The target is a DUF493 domain-containing protein from Flexistipes, or possibly one domain of it: MANRFDELMEFPSIYTFKIIGKNSGTFKKDVQNLKTEDREWEQTEALSKGDNYISFRLTTVIENSDELEYFYRHISKIRDLHFYV

The starting design is a 94-residue minibinder: GEFDFKSAEEVVEEVASILREYGLKRYEREARRRMEEAVEKYKGDEERQGEEVARELAKVMFRLRNERAFDKLEKVMLALFEAFGVKPVISPFN

In silico complex, binder last:
């Protein structure tokens, strides 16, 4: 998948990670820890109807495919994660 | 809009309806085919049906360029998790 990012998009790019997990302190903390201090981040969030799940959208400028791979790798390790794209 | 799914088949119909609403007929036909196959394959196993429908939905959401359709499909995904309690991590990459 990572090798295909260079074929699918141009860099630098404004990119939005979309992440859903349990509405838990653990998940929320792990999501906040994704936001590196070397760049600007925008964040929005939405709760599921029953409040058991929360969706985050994290937007930043991605400089190259290696950065995109870095973030997806770290997203995949988030505790209480259920879904990402 | 609020969703309260009772079955995986209801999820399939709602995804298809949203894709048609935004003129995304190719996506609708492909998503419906794959999701209906998953529902049929796992008849009698509602939790597994939900998991597999969620995986196919994730693939649609990854490829989709229409932000308004995406927003509605995200609400479907959240409601799917509420209805089925999907345990595995769902990603378009698996």
């Amino acid at each position: 998948m990572a090798n295909r990012f260079d074929e699918l998009m141009e860099f630098p790019s404004i990119y939005t990670f979309k992440i859903i997990g349990k509405n838990s302190g653990t998940f929320k903390k792990d999501v906040q820890n994704l936001k590196t201090e070397d760049r600007e981040w925008e964040q929005t969030e939405a709760l599921s109807k029953g409040d058991n799940y929360i969706s985050f959208r994290l937007t930043t400028v991605i400089e190259n495919s290696d950065e995109l791979e870095y973030f997806y790798r770290h997203i995949s390790k988030i505790r209480d994660l259920h879904f990402y794209v | 809009g609020e969703f309260d799914f009772k079955s995986a088949e209801e999820v399939v119909e709602e995804v298809a309806s949203i894709l048609r609403e935004y003129g995304l007929k190719r996506y609708e036909r492909e998503a419906r085919r794959r999701m209906e196959e998953a529902v049929e394959k796992y008849k009698g196993d509602e939790e597994r049906q939900g998991e597999e429908v969620a995986r196919e939905l994730a693939k649609v959401m990854f490829r989709l360029r229409n932000e308004r359709a995406f927003d509605k499909l995200e609400k479907v995904m959240l409601a799917l998790f509420e209805a089925f309690g999907v345990k595995p991590v769902i990603s378009p990459f698996n």

The site lies mostly on the target's strands, where Ile20, Tyr53, Phe83, Tyr84 and Val85 offer hydrophobic surface beside the polar Ser55, Arg57 and His82. A loop from Ser48 to Asn52 and the helical Phe5 and Tyr72 also contribute. The binder meets this site with its third and fourth helices and its C-terminal tail.

Every structure and outcome here is computed, and none comes from a measurement. Each step makes replacements in the binder and is compared with the parent, the best design so far.

## Position 63

Does lysine in place of Arg63 give a tighter predicted hold on the target? Seemingly not; the grip stays similar. Neither side chain makes lasting contact with the target from this spot in helix 3, and the positive charge is preserved. The parent keeps its arginine.

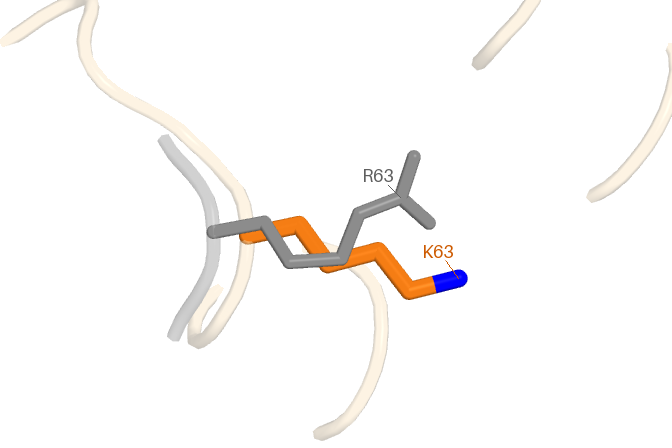
Lysine in place of Arg63, with no target residue near enough to draw; close-ups show old side chains in gray, new ones in orange and target residues in blue. Each close-up shows one of several predicted models, with close polar atoms joined by dashes; the text follows the consensus of the predictions, so the two can differ.

## Positions 62 and 71

Are isoleucine in place of Phe62 and phenylalanine in place of Asp71 harmful or helpful to the modelled complex? Very harmful. In the parent, Phe62 in helix 3 rests against target Val85, and Asp71 in helix 4 forms a salt bridge with target Arg57. The variant cannot be placed reliably on the target and is dropped. Losing either the ring or the charge pair could be responsible.

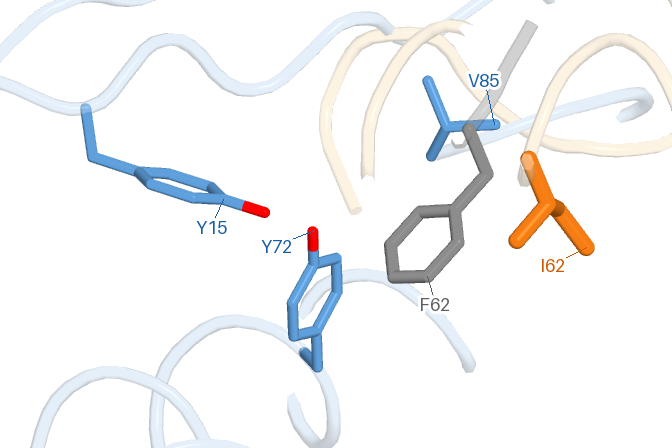
Isoleucine in place of Phe62, laid onto the parent's pose, with target Tyr15, Tyr72 and Val85.

## Positions 2, 78 and 93

With alanine in place of Glu2, aspartate in place of Leu78 and arginine in place of Phe93, is predicted binding worse than the parent's? Yes, far worse, and no dependable binding pose emerges. Glu2 only grazes target Lys49, but Leu78 in helix 4 covers target Ile20, Ser48 and Ser55, and the tail's Phe93 meets target Tyr72 and Tyr84. Putting charges at these two hydrophobic contacts probably costs most, since burying a charge means stripping away its water. The parent stays.

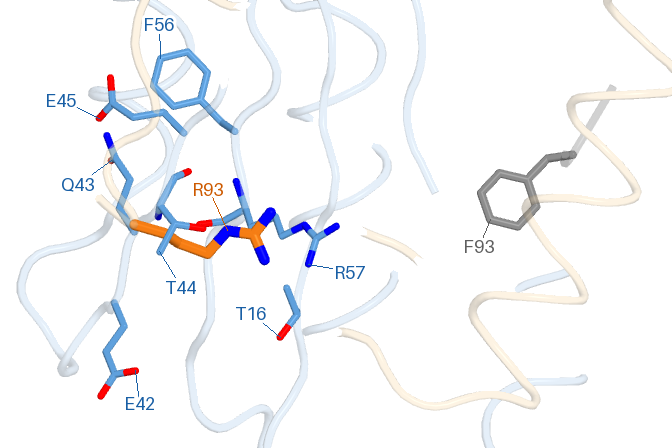
Arginine in place of Phe93, laid onto the parent's pose, with target Thr16, Glu42 to Glu45, Phe56 and Arg57.

## Positions 61 and 77

Do tryptophan in place of Met61 and glutamate in place of Met77 tighten the predicted grip? Seemingly not; it loosens greatly, leaving the pose uncertain. Both methionines, from helices 3 and 4 respectively, lean on target Phe83, and Met77 also reaches target Ile20. Tryptophan may crowd this oily patch, or glutamate may bring an unpaired charge into it. The pair is discarded.

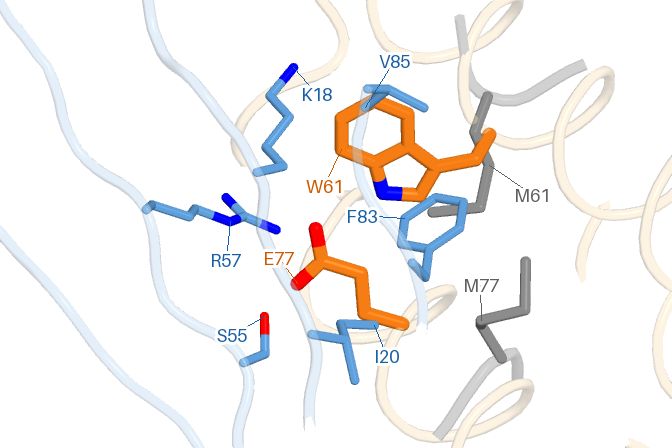
Tryptophan in place of Met61 and glutamate in place of Met77, laid onto the parent's pose, with target Lys18, Ile20, Ser55, Arg57, Phe83 and Val85.

## Positions 78, 92 and 93

Do phenylalanine in place of Leu78, alanine in place of Pro92 and tyrosine in place of Phe93 harm or help the computed complex? They harm it. Phe78 keeps leucine's partners and adds target Tyr53 and Ile54. In the tail, however, Ala92 only brushes the target Val85 that proline sits against, and Tyr93 trades target Tyr84 for Phe5. A looser tail or an oversized ring at 78 could explain the result, and none of the replacements is kept.

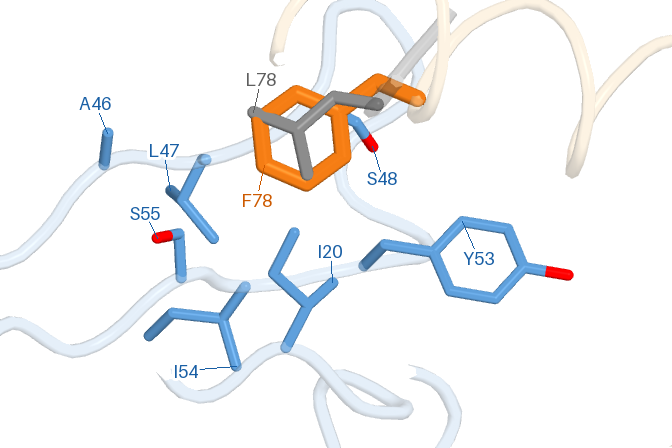
Phenylalanine in place of Leu78, with target Ile20, Ala46 to Ser48 and Tyr53 to Ser55.

## Position 61

Is leucine in place of Met61 predicted to bind worse than the parent? No, it is about equivalent. Leucine contacts target Phe83 as methionine does, suggesting that a hydrophobic side chain of similar size is enough here. With nothing gained, methionine stays.

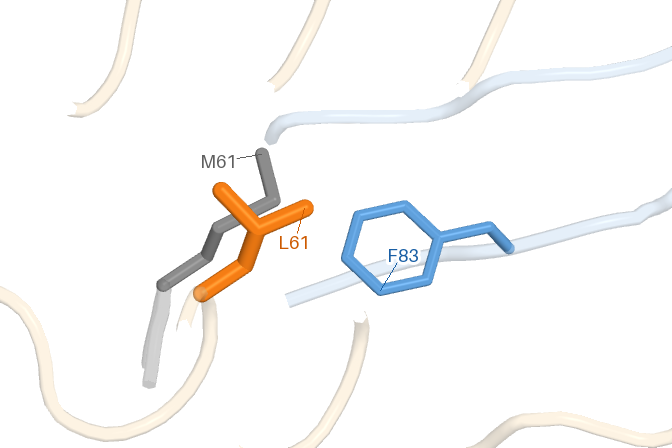
Leucine in place of Met61, beside target Phe83.

## Position 90

Does phenylalanine in place of Ile90 hold the target more tightly in the model? Seemingly not; the grip is much the same. Ile90, in the tail, touches target Phe83 and makes backbone hydrogen bonds with target His82 and Tyr84. Phenylalanine keeps the Phe83 contact without those bonds, so that exact pairing seems dispensable. The parent is unchanged.

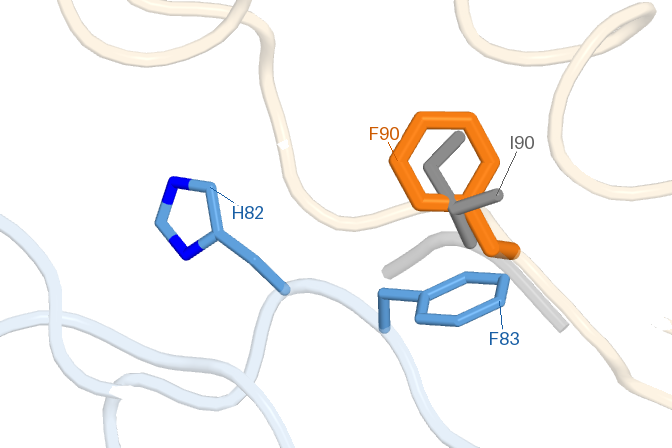
Phenylalanine in place of Ile90, with target His82 and Phe83.

## Positions 16, 63 and 88

Are valine in place of Ala16, lysine in place of Arg63 and valine in place of Pro88 harmful or helpful to predicted binding? Helpful, and this variant becomes the parent. Positions 16, in helix 1, and 63 stay clear of the target, while the tail's position 88 skims target His82 before and after. The contacts do not explain the gain. Lysine alone was neutral earlier, which points toward the valines without separating them. Valine does suit an extended backbone and, unlike proline, has an amide hydrogen to donate.

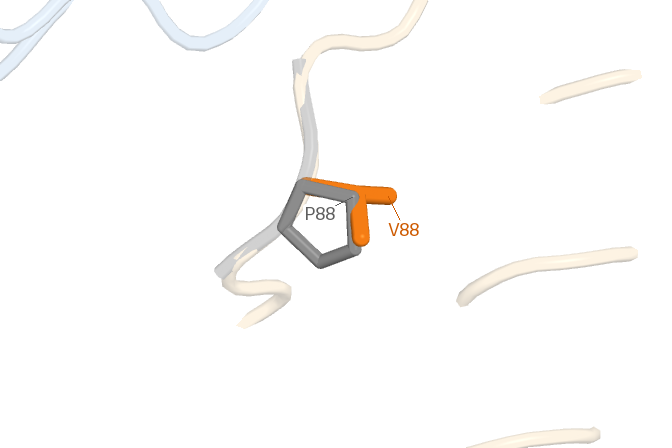
Valine in place of Pro88, with no target residue near enough to draw.

## Positions 2, 89 and 90

Do valine in place of Glu2, alanine in place of Val89 and valine in place of Ile90 make predicted binding worse? Yes, they do. Position 2 touches target Lys49 either way, though valine cannot complement its charge. Ala89 gives up target Leu81 and Tyr84, and Val90 loses both the Phe83 contact and the backbone bonds to the target. Binder Pro92 picks up target Tyr72 and Tyr84 as binder Phe93 lets go of Tyr84. The tail may be seated less well, but no single replacement can be blamed, and all are dropped.

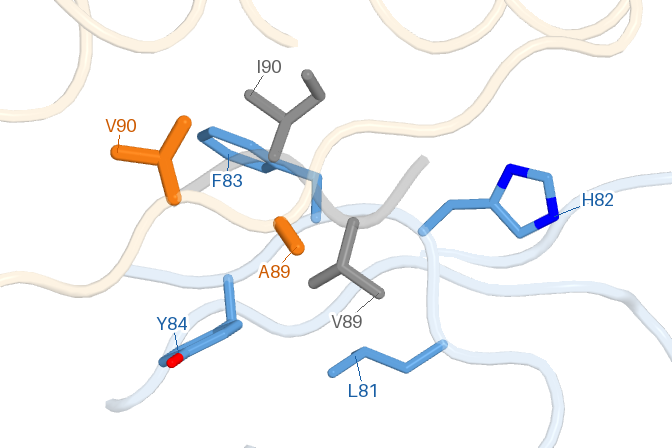
Alanine in place of Val89 and valine in place of Ile90, with target Leu81 to Tyr84.

## Positions 78 and 93

Do histidine in place of Leu78 and tyrosine in place of Phe93 strengthen the modelled hold? Seemingly not; it weakens sharply, so the parent stays. His78 reaches the same target residues as phenylalanine did, but sets a polar ring against Ile20. Tyr93 leaves target Met1, Tyr72 and Tyr84 for Phe5. Every variant altering Leu78 has also altered Phe93, so their effects cannot be told apart.

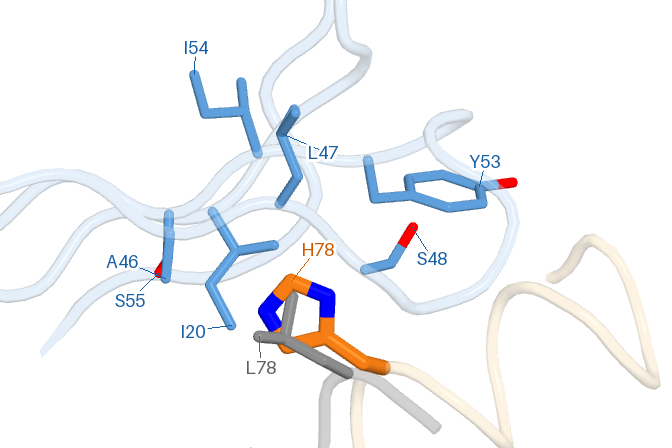
Histidine in place of Leu78, with target Ile20, Ala46 to Ser48 and Tyr53 to Ser55.

## Positions 27 and 47

Are aspartate in place of Tyr27 and lysine in place of Glu47 expected to harm or help the complex? They help, and both pass into the new parent. These positions, in helices 2 and 3, have no persistent target contact before or after, yet the tail shifts. Binder Val88 now forms backbone hydrogen bonds with target His82 and Phe83, and binder Lys87 lies against His82. Meanwhile, binder Ile90 loses its backbone bonds and binder Ser91 leaves target Tyr84. The effect is presumably indirect, and the contacts do not reveal its cause.

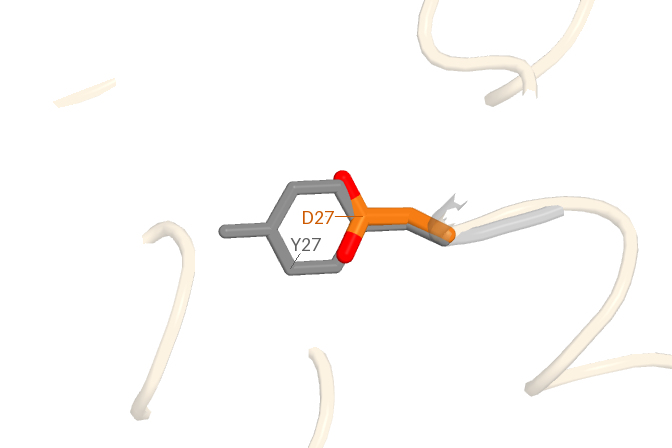
Aspartate in place of Tyr27, with the old binder laid onto the new pose and no target residue near enough to draw.

## Position 92

Is leucine in place of Pro92 worse than the parent at binding, as modelled? Yes, it is worse. Proline nestles against target Tyr72 and Tyr84, whereas leucine finds no regular partner. A backbone hydrogen bond between binder Arg65 and target Lys18 also goes. Proline stacks well against aromatic rings and stiffens the chain, which probably helps hold the tail's end in position. It is retained.

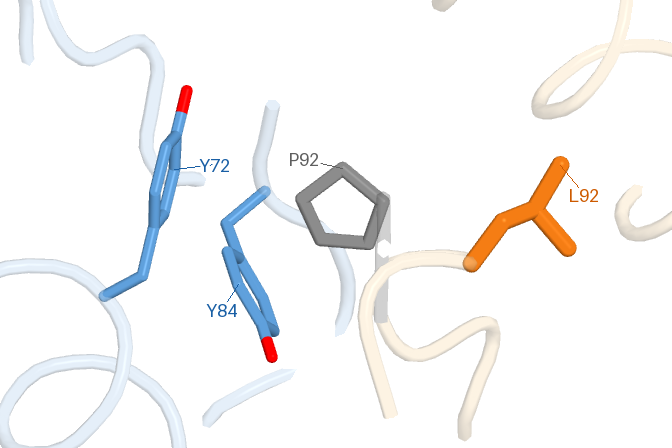
Leucine in place of Pro92, with target Tyr72 and Tyr84.

## Positions 81, 92 and 93

With serine in place of Phe81, alanine in place of Pro92 and leucine in place of Phe93, is the predicted grip tighter? Seemingly not; it is far looser. From helix 4, Phe81 spans target Ile20, Tyr53, His82 and Phe83, of which serine keeps only His82. Ala92 and Leu93 leave the target's tyrosines for the area around its Phe5. Binder Leu78 gains target His82 and Phe83, but binder Ala58, Met61 and Phe62 lose their contacts. Removing the central ring plausibly unsettles the interface, though the tail replacements may share the blame. The variant is set aside.

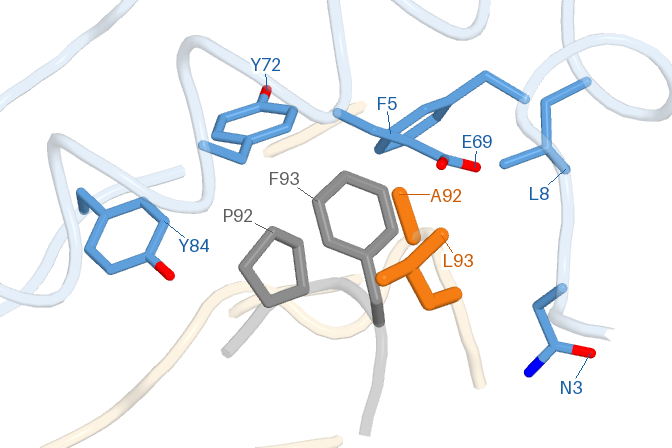
Alanine in place of Pro92 and leucine in place of Phe93, with target Asn3, Phe5, Leu8, Glu69, Tyr72 and Tyr84.

## Position 81

Is tryptophan in place of Phe81 harmful or helpful to the computed complex? Very harmful. It touches the same target side chains, but the backbone hydrogen bond to target Tyr53 disappears. Binder Met77 loses target Phe83 and binder Leu78 loses target Ile20, even as binder Phe62 and Phe70 gain Phe83. The larger ring appears to push its neighbors off the target, so phenylalanine stays.

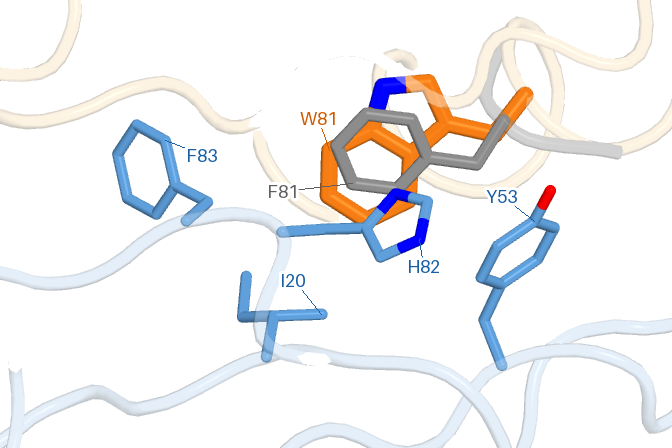
Tryptophan in place of Phe81, with target Ile20, Tyr53, His82 and Phe83.

## Position 85

Does glutamate in place of Gly85 leave predicted binding worse than the parent's? Yes, and it is not kept. Either residue just grazes target Tyr53 from the loop after helix 4. However, binder Lys87 and Val88 lose contacts with target His82, and binder Ile90 resumes its earlier backbone pairing. Glycine may permit a turn into the tail that glutamate adopts less easily.

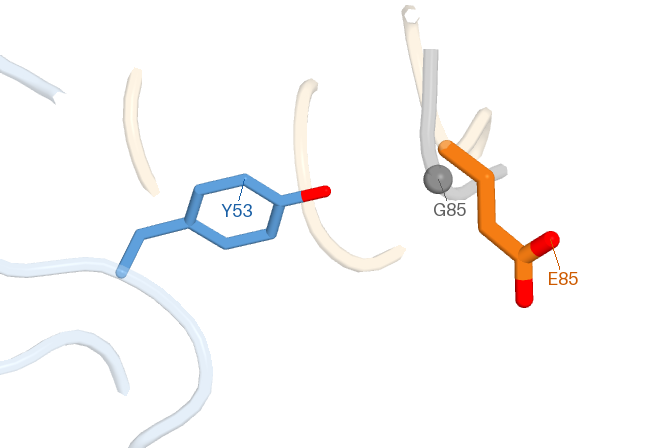
Glutamate in place of Gly85, beside target Tyr53.

## Position 89

Does glutamate in place of Val89 hold on to the target more tightly in the prediction? Seemingly yes, and it is carried forward. Valine contacts target Leu81, His82 and Tyr84, with a backbone bond to His82, while glutamate has no lasting contact. Instead, binder Phe62 and Val88 settle against target Phe83, and binder Ser91 hydrogen-bonds to target Tyr84. Some contacts go too, including binder Pro92's with target Tyr72 and binder Val88's backbone bond to Phe83. Glutamate may prefer the solvent and let the tail reseat, though the contacts only partly explain the gain.

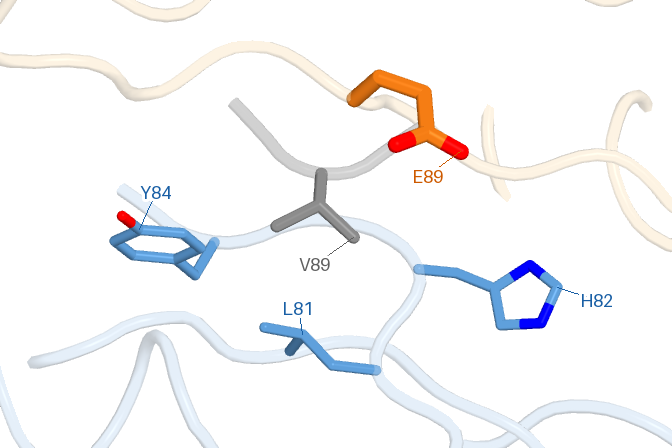
Glutamate in place of Val89, with target Leu81, His82 and Tyr84.

## What this target wants

That variant is the best design overall, with a confidently modelled interface and far better predicted binding than the start: GEFDFKSAEEVVEEVVSILREYGLKRDEREARRRMEEAVEKYKGDEKRQGEEVARELAKVMFKLRNERAFDKLEKVMLALFEAFGVKVEISPFN

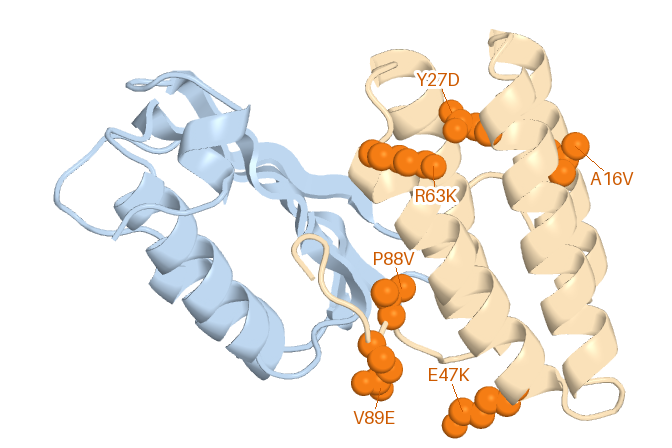
The final complex, with the target in pale blue, the binder in pale orange and side chains that differ from the start as orange spheres.

It carries Val16, Asp27, Lys47, Lys63, Val88 and Glu89. Of these, only Val88 contacts the target consistently, so the gains seem largely indirect.

The predictions favor keeping a closely fitted hydrophobic core over target Ile20, Tyr53, Phe83 and Val85. Binder position 81 wants phenylalanine, with even tryptophan faring much worse. Position 61 accepts methionine or leucine. Binder Phe62, Met77 and Leu78 look worth keeping, although they were only changed in combination. Around this core, the favored design retains acidic Asp71 and Glu74 against target Arg57, and Glu82 hydrogen-bonding to the target's loop at Gly50 and Asn52.

In the tail, the predictions favor glycine at 85, backbone pairing between Val88 and target His82, glutamate at 89, and Pro92 and Phe93 against the target's aromatic residues. They weigh against charged or polar groups in the hydrophobic patch, oversized rings in the core and the loss of Pro92.